# Tuning a minibinder against a bacterial RNA-binding protein

The target is a bacterial RNA-binding protein.

Target sequence: MRVSEFGFVRTPLRRELVDLILRGEKTAGAALLVDYESEGEELPPVGERSVLLDYHDEPVGVIETTEVQVVRAADVDEQFARDEGEGFESVADWRVAHERFFGLSTETYREFTGDPNWRFDDDSMVVCERFKLVRTL

Starting minibinder: MEEYEYPSREMRRRFRKLLRAAHKKSGTPPVRISNEQLDSIIEYYKELVRTQPHNRESFKEFYRYISRVVPGFASTISEEDFIEVMEEILR

Every structure and change in binding described here is a computational prediction, not an experimental observation.

## The N-terminal loop and the start of helix 1

Trial 1 makes E5L+S8V. The binder's Glu5 pairs its backbone with target Met1 and Val3, while its Ser8 touches Val3 and hydrogen-bonds to the target's own Glu5. By the model, the variant is far less likely to bind than the starting design, which remains the reference, the best design so far. No reliable placement emerges, so contacts cannot tell us which mutation is responsible.

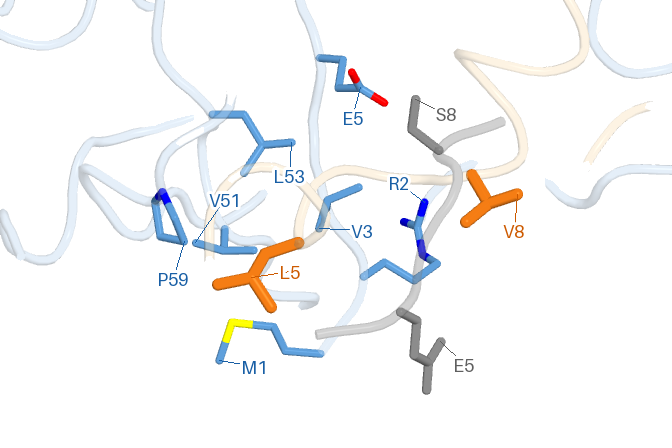
E5L+S8V overlaid on the reference pose near target Met1, Val3 and Glu5, with old side chains gray, new ones orange and target residues blue. Here and below, any dashes link polar atoms that lie close in one sampled model; some don't hold up in repeat predictions, and the text doesn't count them.

Trial 2 tries R9S+R50T. Binder Arg9 lies against target Tyr36, Glu41 and Pro44 and bonds to the Glu42 backbone, whereas binder Arg50 only grazes target Arg10. Predicted binding becomes far less likely. Ser9 hydrogen-bonds to Glu41 but loses the other contacts, suggesting that this acidic patch suits a long, positive side chain, though neither mutation is tested alone.

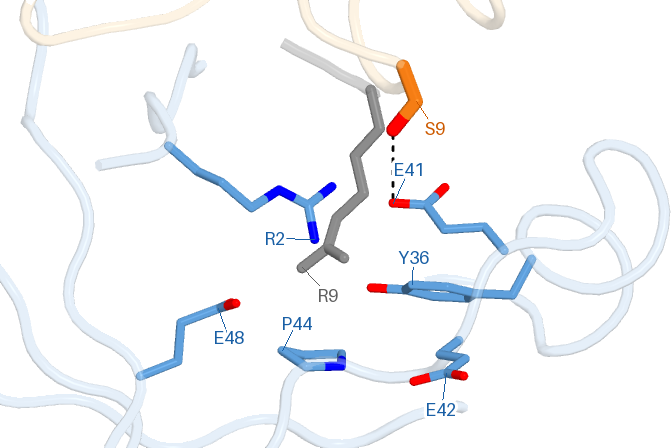
R9S beside target Tyr36, Glu41, Glu42 and Pro44.

## Around target Phe8 and along helix 1

Trial 3, L90M, changes a helix 4 leucine that rests against target Phe8. The model finds the design about as likely to bind as before, and the mutation is not kept. Met90 has no consistent partner, so the leucine's contact appears dispensable.

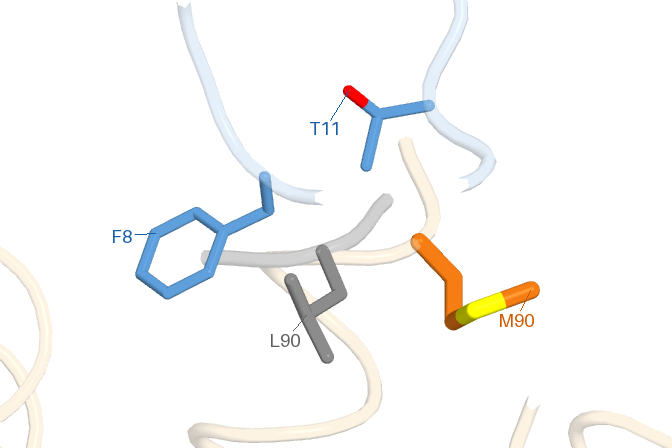
L90M with target Phe8 and Thr11.

In trial 4, R14Y+F15M alters two more binder residues touching Phe8. Arg14 also meets target Phe6 and Gly7 and hydrogen-bonds to the backbone of target Glu5 and Gly7. The predicted chance of binding hardly moves, and the reference stays. Tyr14 reproduces the arginine's contacts, while Met15 just brushes Phe8. Those backbone bonds apparently need no positive charge.

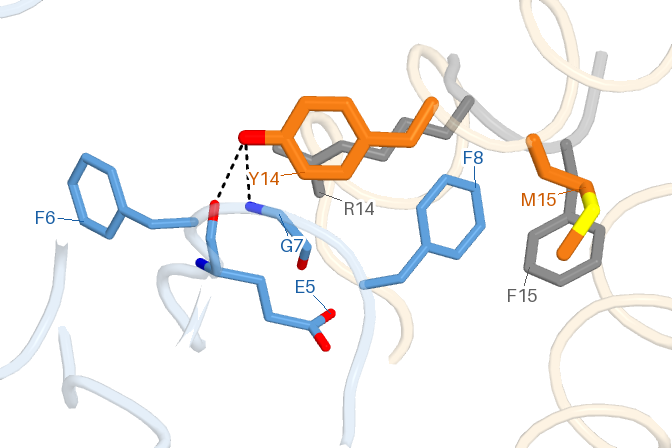
R14Y+F15M alongside target Glu5, Phe6, Gly7 and Phe8.

Trial 5 is K17T. Binder Lys17 forms a salt bridge with target Asp35, hydrogen-bonds to Tyr109 and lies along Ser105 and Thr108. This design is less likely to bind, by the model. Thr17 scarcely reaches Ser105 and Thr108, and binder Arg14 loses its bonds to the target backbone. Threonine is probably too short to link the target helices as lysine does.

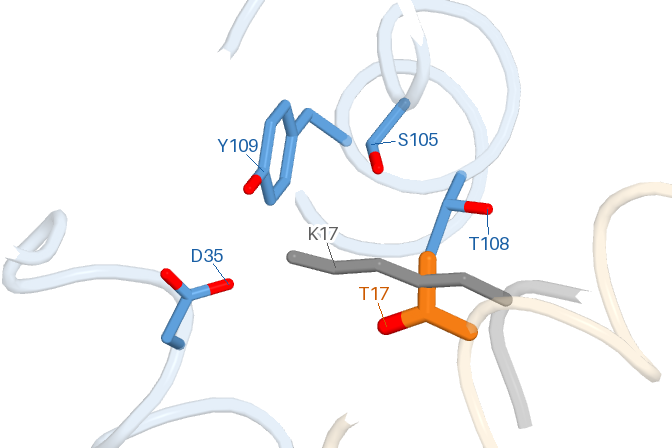
K17T among target Asp35, Ser105, Thr108 and Tyr109.

## Helix 2 and the ends of helix 1

Trial 6 makes R50H, where the binder's arginine has only a glancing contact with target Arg10. Modelled binding is about equally likely, so Arg50 stays. The histidine is just as peripheral, which may explain the indifference, although binder Arg9 gains a salt bridge with target Glu48.

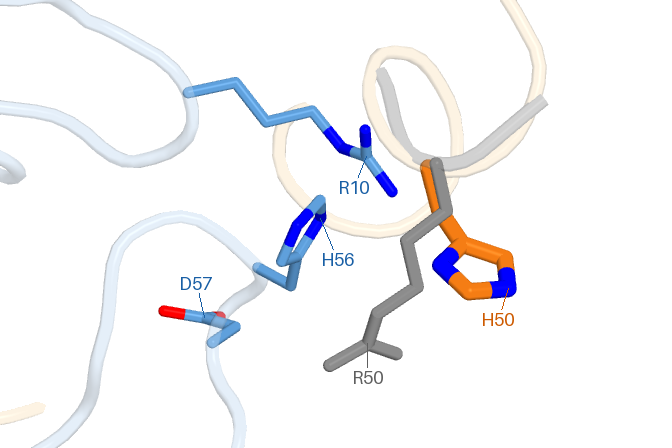
R50H near target Arg10, His56 and Asp57.

Trial 7 combines S8T+K24S. Binder Ser8 sits against target Val3 and Glu5, and binder Lys24 forms a salt bridge with target Glu107. The model rates the pair far less likely to bind. Both that bridge and the serine's hydrogen bond disappear, along with the loop's backbone bond to target Met1. Either mutation could account for the drop.

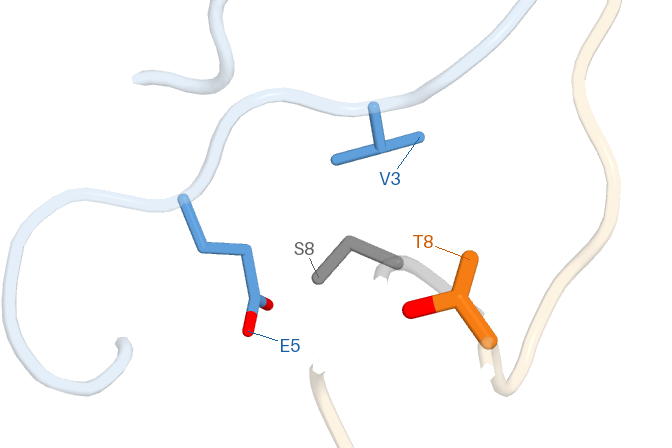
S8T next to target Val3 and Glu5.

## The Phe8 cluster and the acidic patch

Trial 8, F15Y, adds a hydroxyl to a binder ring that touches target Phe8. The result is less likely to bind in the prediction. Tyr15 still meets Phe8, but neighboring Arg14 loses contact with target Phe6 and the Glu5 backbone. A larger, more polar ring may fit this hydrophobic cluster poorly.

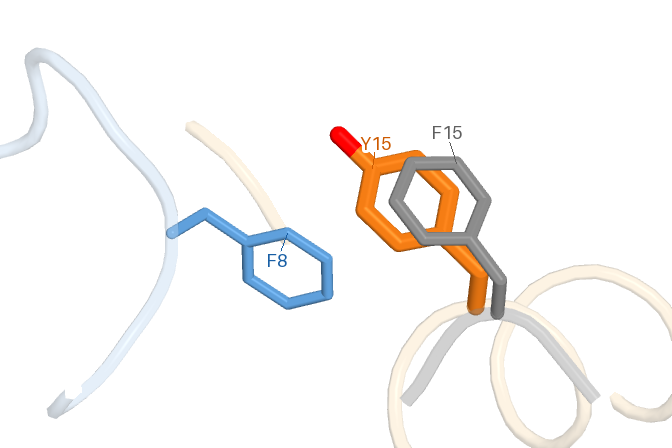
F15Y with target Phe8.

Trial 9 joins F15M+L90M, replacing two binder side chains that contact Phe8. By the model, this design is more likely to bind, and it becomes the reference. Met90 now lies against Phe8, Met15 touches it lightly, and binder Arg9 gains a salt bridge with target Glu48. L90M alone makes little difference, as does F15M alongside R14Y, so the flexible methionines may work together to fit around the ring.

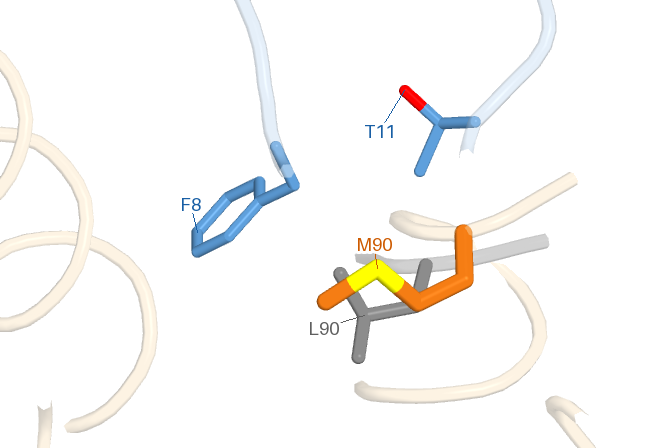
L90M beside target Phe8 and Thr11.

Trial 10 introduces R9Y+L18Y. In the new reference, binder Arg9 touches target Arg2 and Glu41 and pairs with Glu48, while binder Leu18 contacts Phe8. Binding is far less likely in the model, which cannot settle on a placement. Losing a charge near acidic residues and crowding Phe8 are both plausible causes.

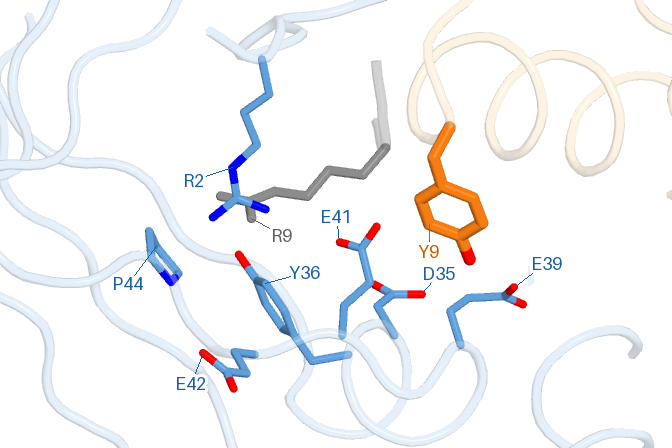
R9Y near target Arg2, Tyr36, Glu41 and Pro44.

Trial 11 changes only that leucine beside Phe8, with L18F. The variant is predicted to be less likely to bind. Despite its size, Phe18 only skims Phe8, and binder Met90 loses its contact with the ring. A rigid aromatic group seems to fit here less well than leucine.

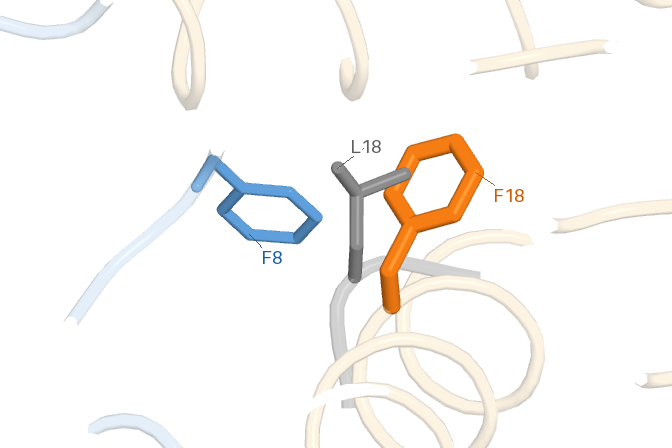
L18F with target Phe8.

Trial 12 makes Y4K+R9W. Binder Tyr4 covers target Val3, Val51 and Pro59, and binder Arg9 holds its salt bridge to Glu48. The model judges this design far less likely to bind and gives no dependable pose. Each mutation looks like a chemical mismatch, with a charge facing a hydrophobic surface and a bulky neutral ring facing an acidic one, but their effects cannot be separated.

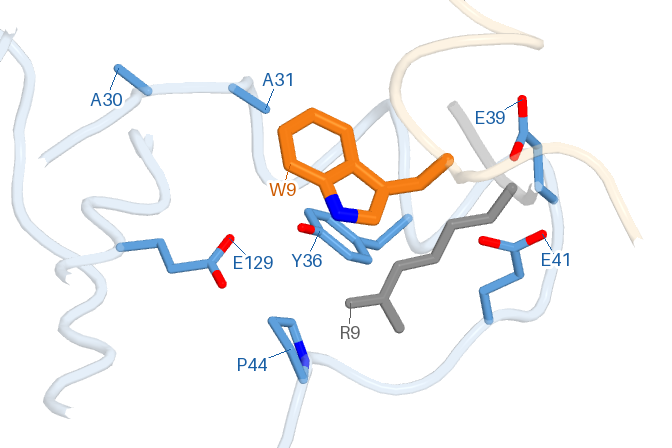
R9W among target Tyr36, Glu41, Pro44 and Glu129.

## The middle of helix 1

Trial 13, R20D, reverses the charge of a binder arginine that touches target Thr108 and forms a salt bridge with Glu111. The design is more likely to bind, by the model, and becomes the reference, carrying both methionines with it. Asp20 hydrogen-bonds to target Ser105 and Thr108, while binder Arg9 shifts to target Tyr36 and Glu129. A short carboxylate accepting bonds from nearby hydroxyls may be worth more here than a long, mobile salt bridge.

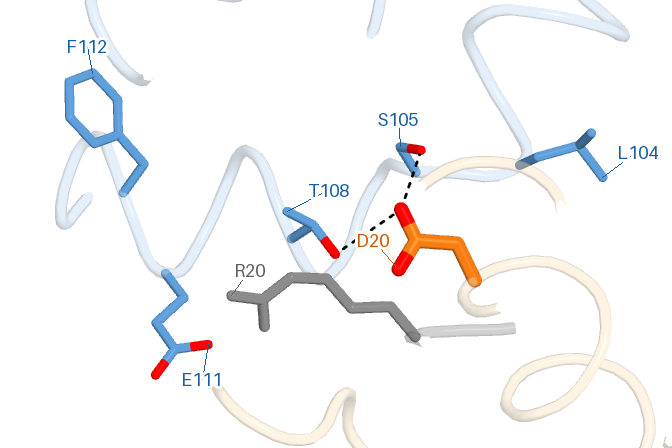
R20D beside target Ser105, Thr108 and Glu111.

Trial 14 tests R14D+P29K. Binder Arg14 now rests against target Gly7 and Phe8, while binder Pro29 has no regular partner. The predicted likelihood of binding is essentially unchanged, and neither mutation is kept. Asp14 still touches Phe8, and Lys29 finds no lasting contact. As in trial 4, position 14 appears tolerant of different charges.

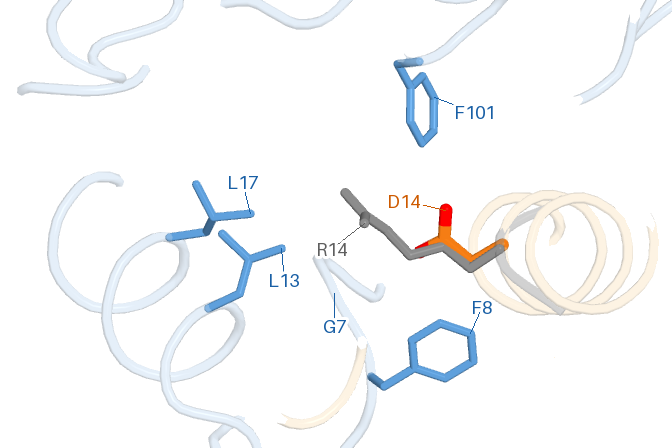
R14D near target Gly7 and Phe8.

## The loop beside target Val3

Trial 15 applies S8T alone, adding a methyl group where the binder's serine touches target Val3 and hydrogen-bonds to target Glu5. The model finds binding far less likely. Thr8 keeps those contacts, so they do not explain the result. However, binder Glu5 loses its backbone bond to target Met1, and binder Arg9 its bridge to Glu129. Threonine branches close to the backbone and may nudge the loop out of position.

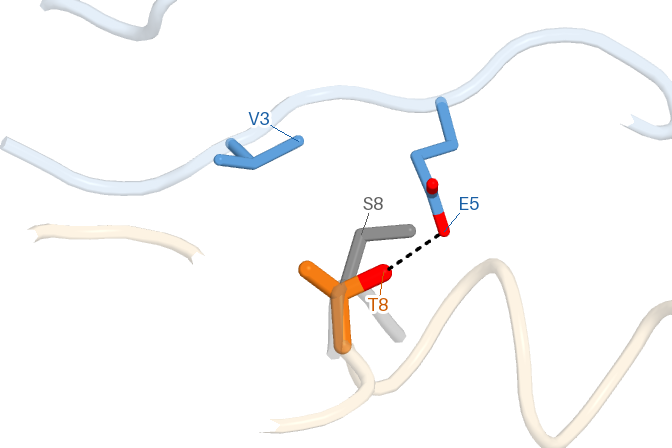
S8T with target Val3 and Glu5.

Trial 16 is Y6E, replacing a binder tyrosine that leans on target Val3. The variant is about as likely to bind in the model, and the reference holds. Glu6 makes no stable contact, binder Tyr4 leaves target Val51 and Pro59, and the backbone bond to Met1 goes. Losing that bond therefore seems insufficient to explain the effect of S8T.

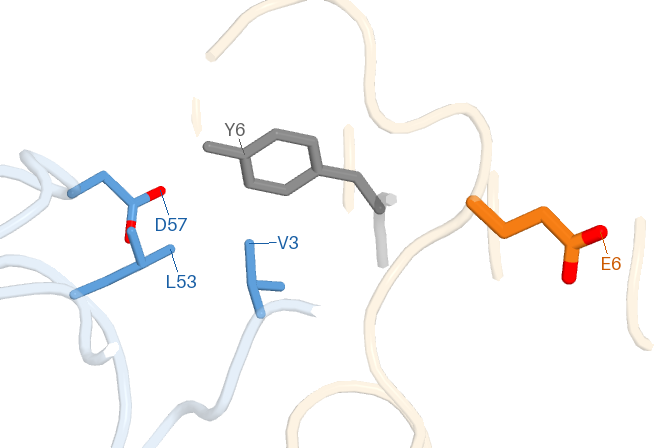
Y6E near target Val3, Leu53 and Asp57.

Trial 17 pairs S8T+R50Q, changing the binder serine beside target Val3 and Glu5 and the arginine that grazes target Arg10. This combination is far less likely to bind, by the model. Thr8 keeps its hydrogen bond but leaves Val3, and Gln50 remains marginal. Given trial 15, S8T is the probable cause.

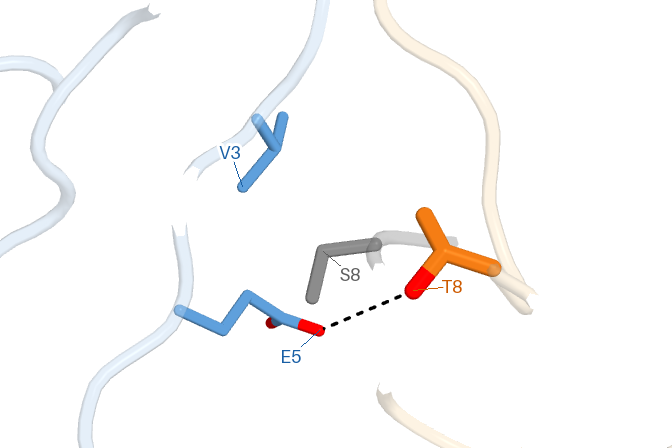
S8T alongside target Val3 and Glu5.

Trial 18 makes S8T+P29K, altering the same serine and the binder proline that lacks a consistent partner. The prediction is a design less likely to bind. Thr8 retains the serine's contacts and Lys29 stays unengaged, while the links to target Met1 and Glu129 are lost again. The drop is smaller than with S8T alone, for reasons the contacts leave unclear.

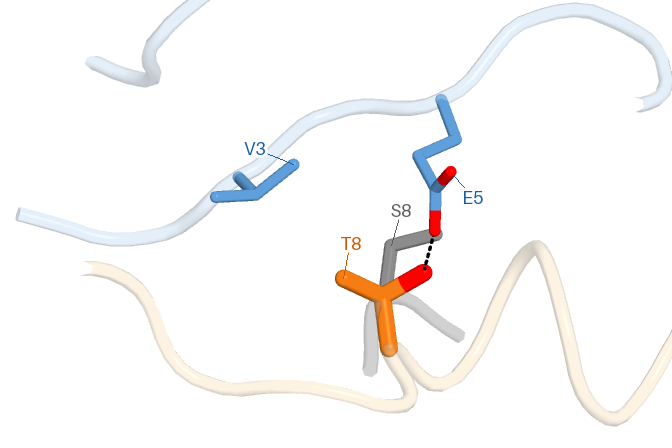
S8T beside target Val3 and Glu5.

## The whole interface

The best design overall comes from trial 13 and carries F15M+R20D+L90M. By the model, it is more likely to bind than the starting design, and its interface is predicted with confidence.

Final sequence: MEEYEYPSREMRRRMRKLLDAAHKKSGTPPVRISNEQLDSIIEYYKELVRTQPHNRESFKEFYRYISRVVPGFASTISEEDFIEVMEEIMR

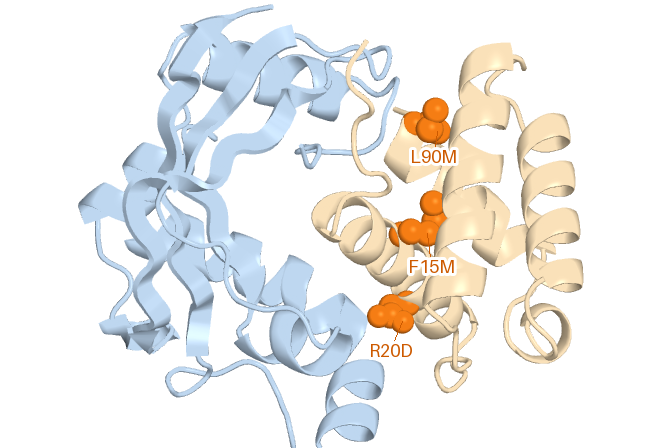
The final complex, with the target pale blue, the binder pale orange and the side chains of F15M+R20D+L90M as orange spheres.

The predictions favor flexible hydrophobic side chains around target Phe8, supplied by binder Met11, Met15, Leu18 and Ile89. Methionines at positions 15 and 90 help as a pair, with Met90 ending up against target Thr11. Tyrosine at 15 and phenylalanine at 18 are best avoided.

Along binder helix 1, the model prefers polar side chains of the appropriate reach: a long Lys17 extending to target Ser105 and Tyr109, and a short Asp20 bonding to Ser105 and Thr108. Arg9 appears worth keeping beside the acidic patch. Every design that replaces it fares far worse, although each also carries a second mutation.

In the binder's N-terminal loop, Tyr4 covers a hydrophobic surface and Glu5 pairs with the target backbone, though neither is mutated alone. Binder positions 6, 14, 29 and 50 look more forgiving. The clearest predicted preference is for a small, hydrogen-bonding serine at position 8, where every design with a branched threonine or valine is less likely to bind.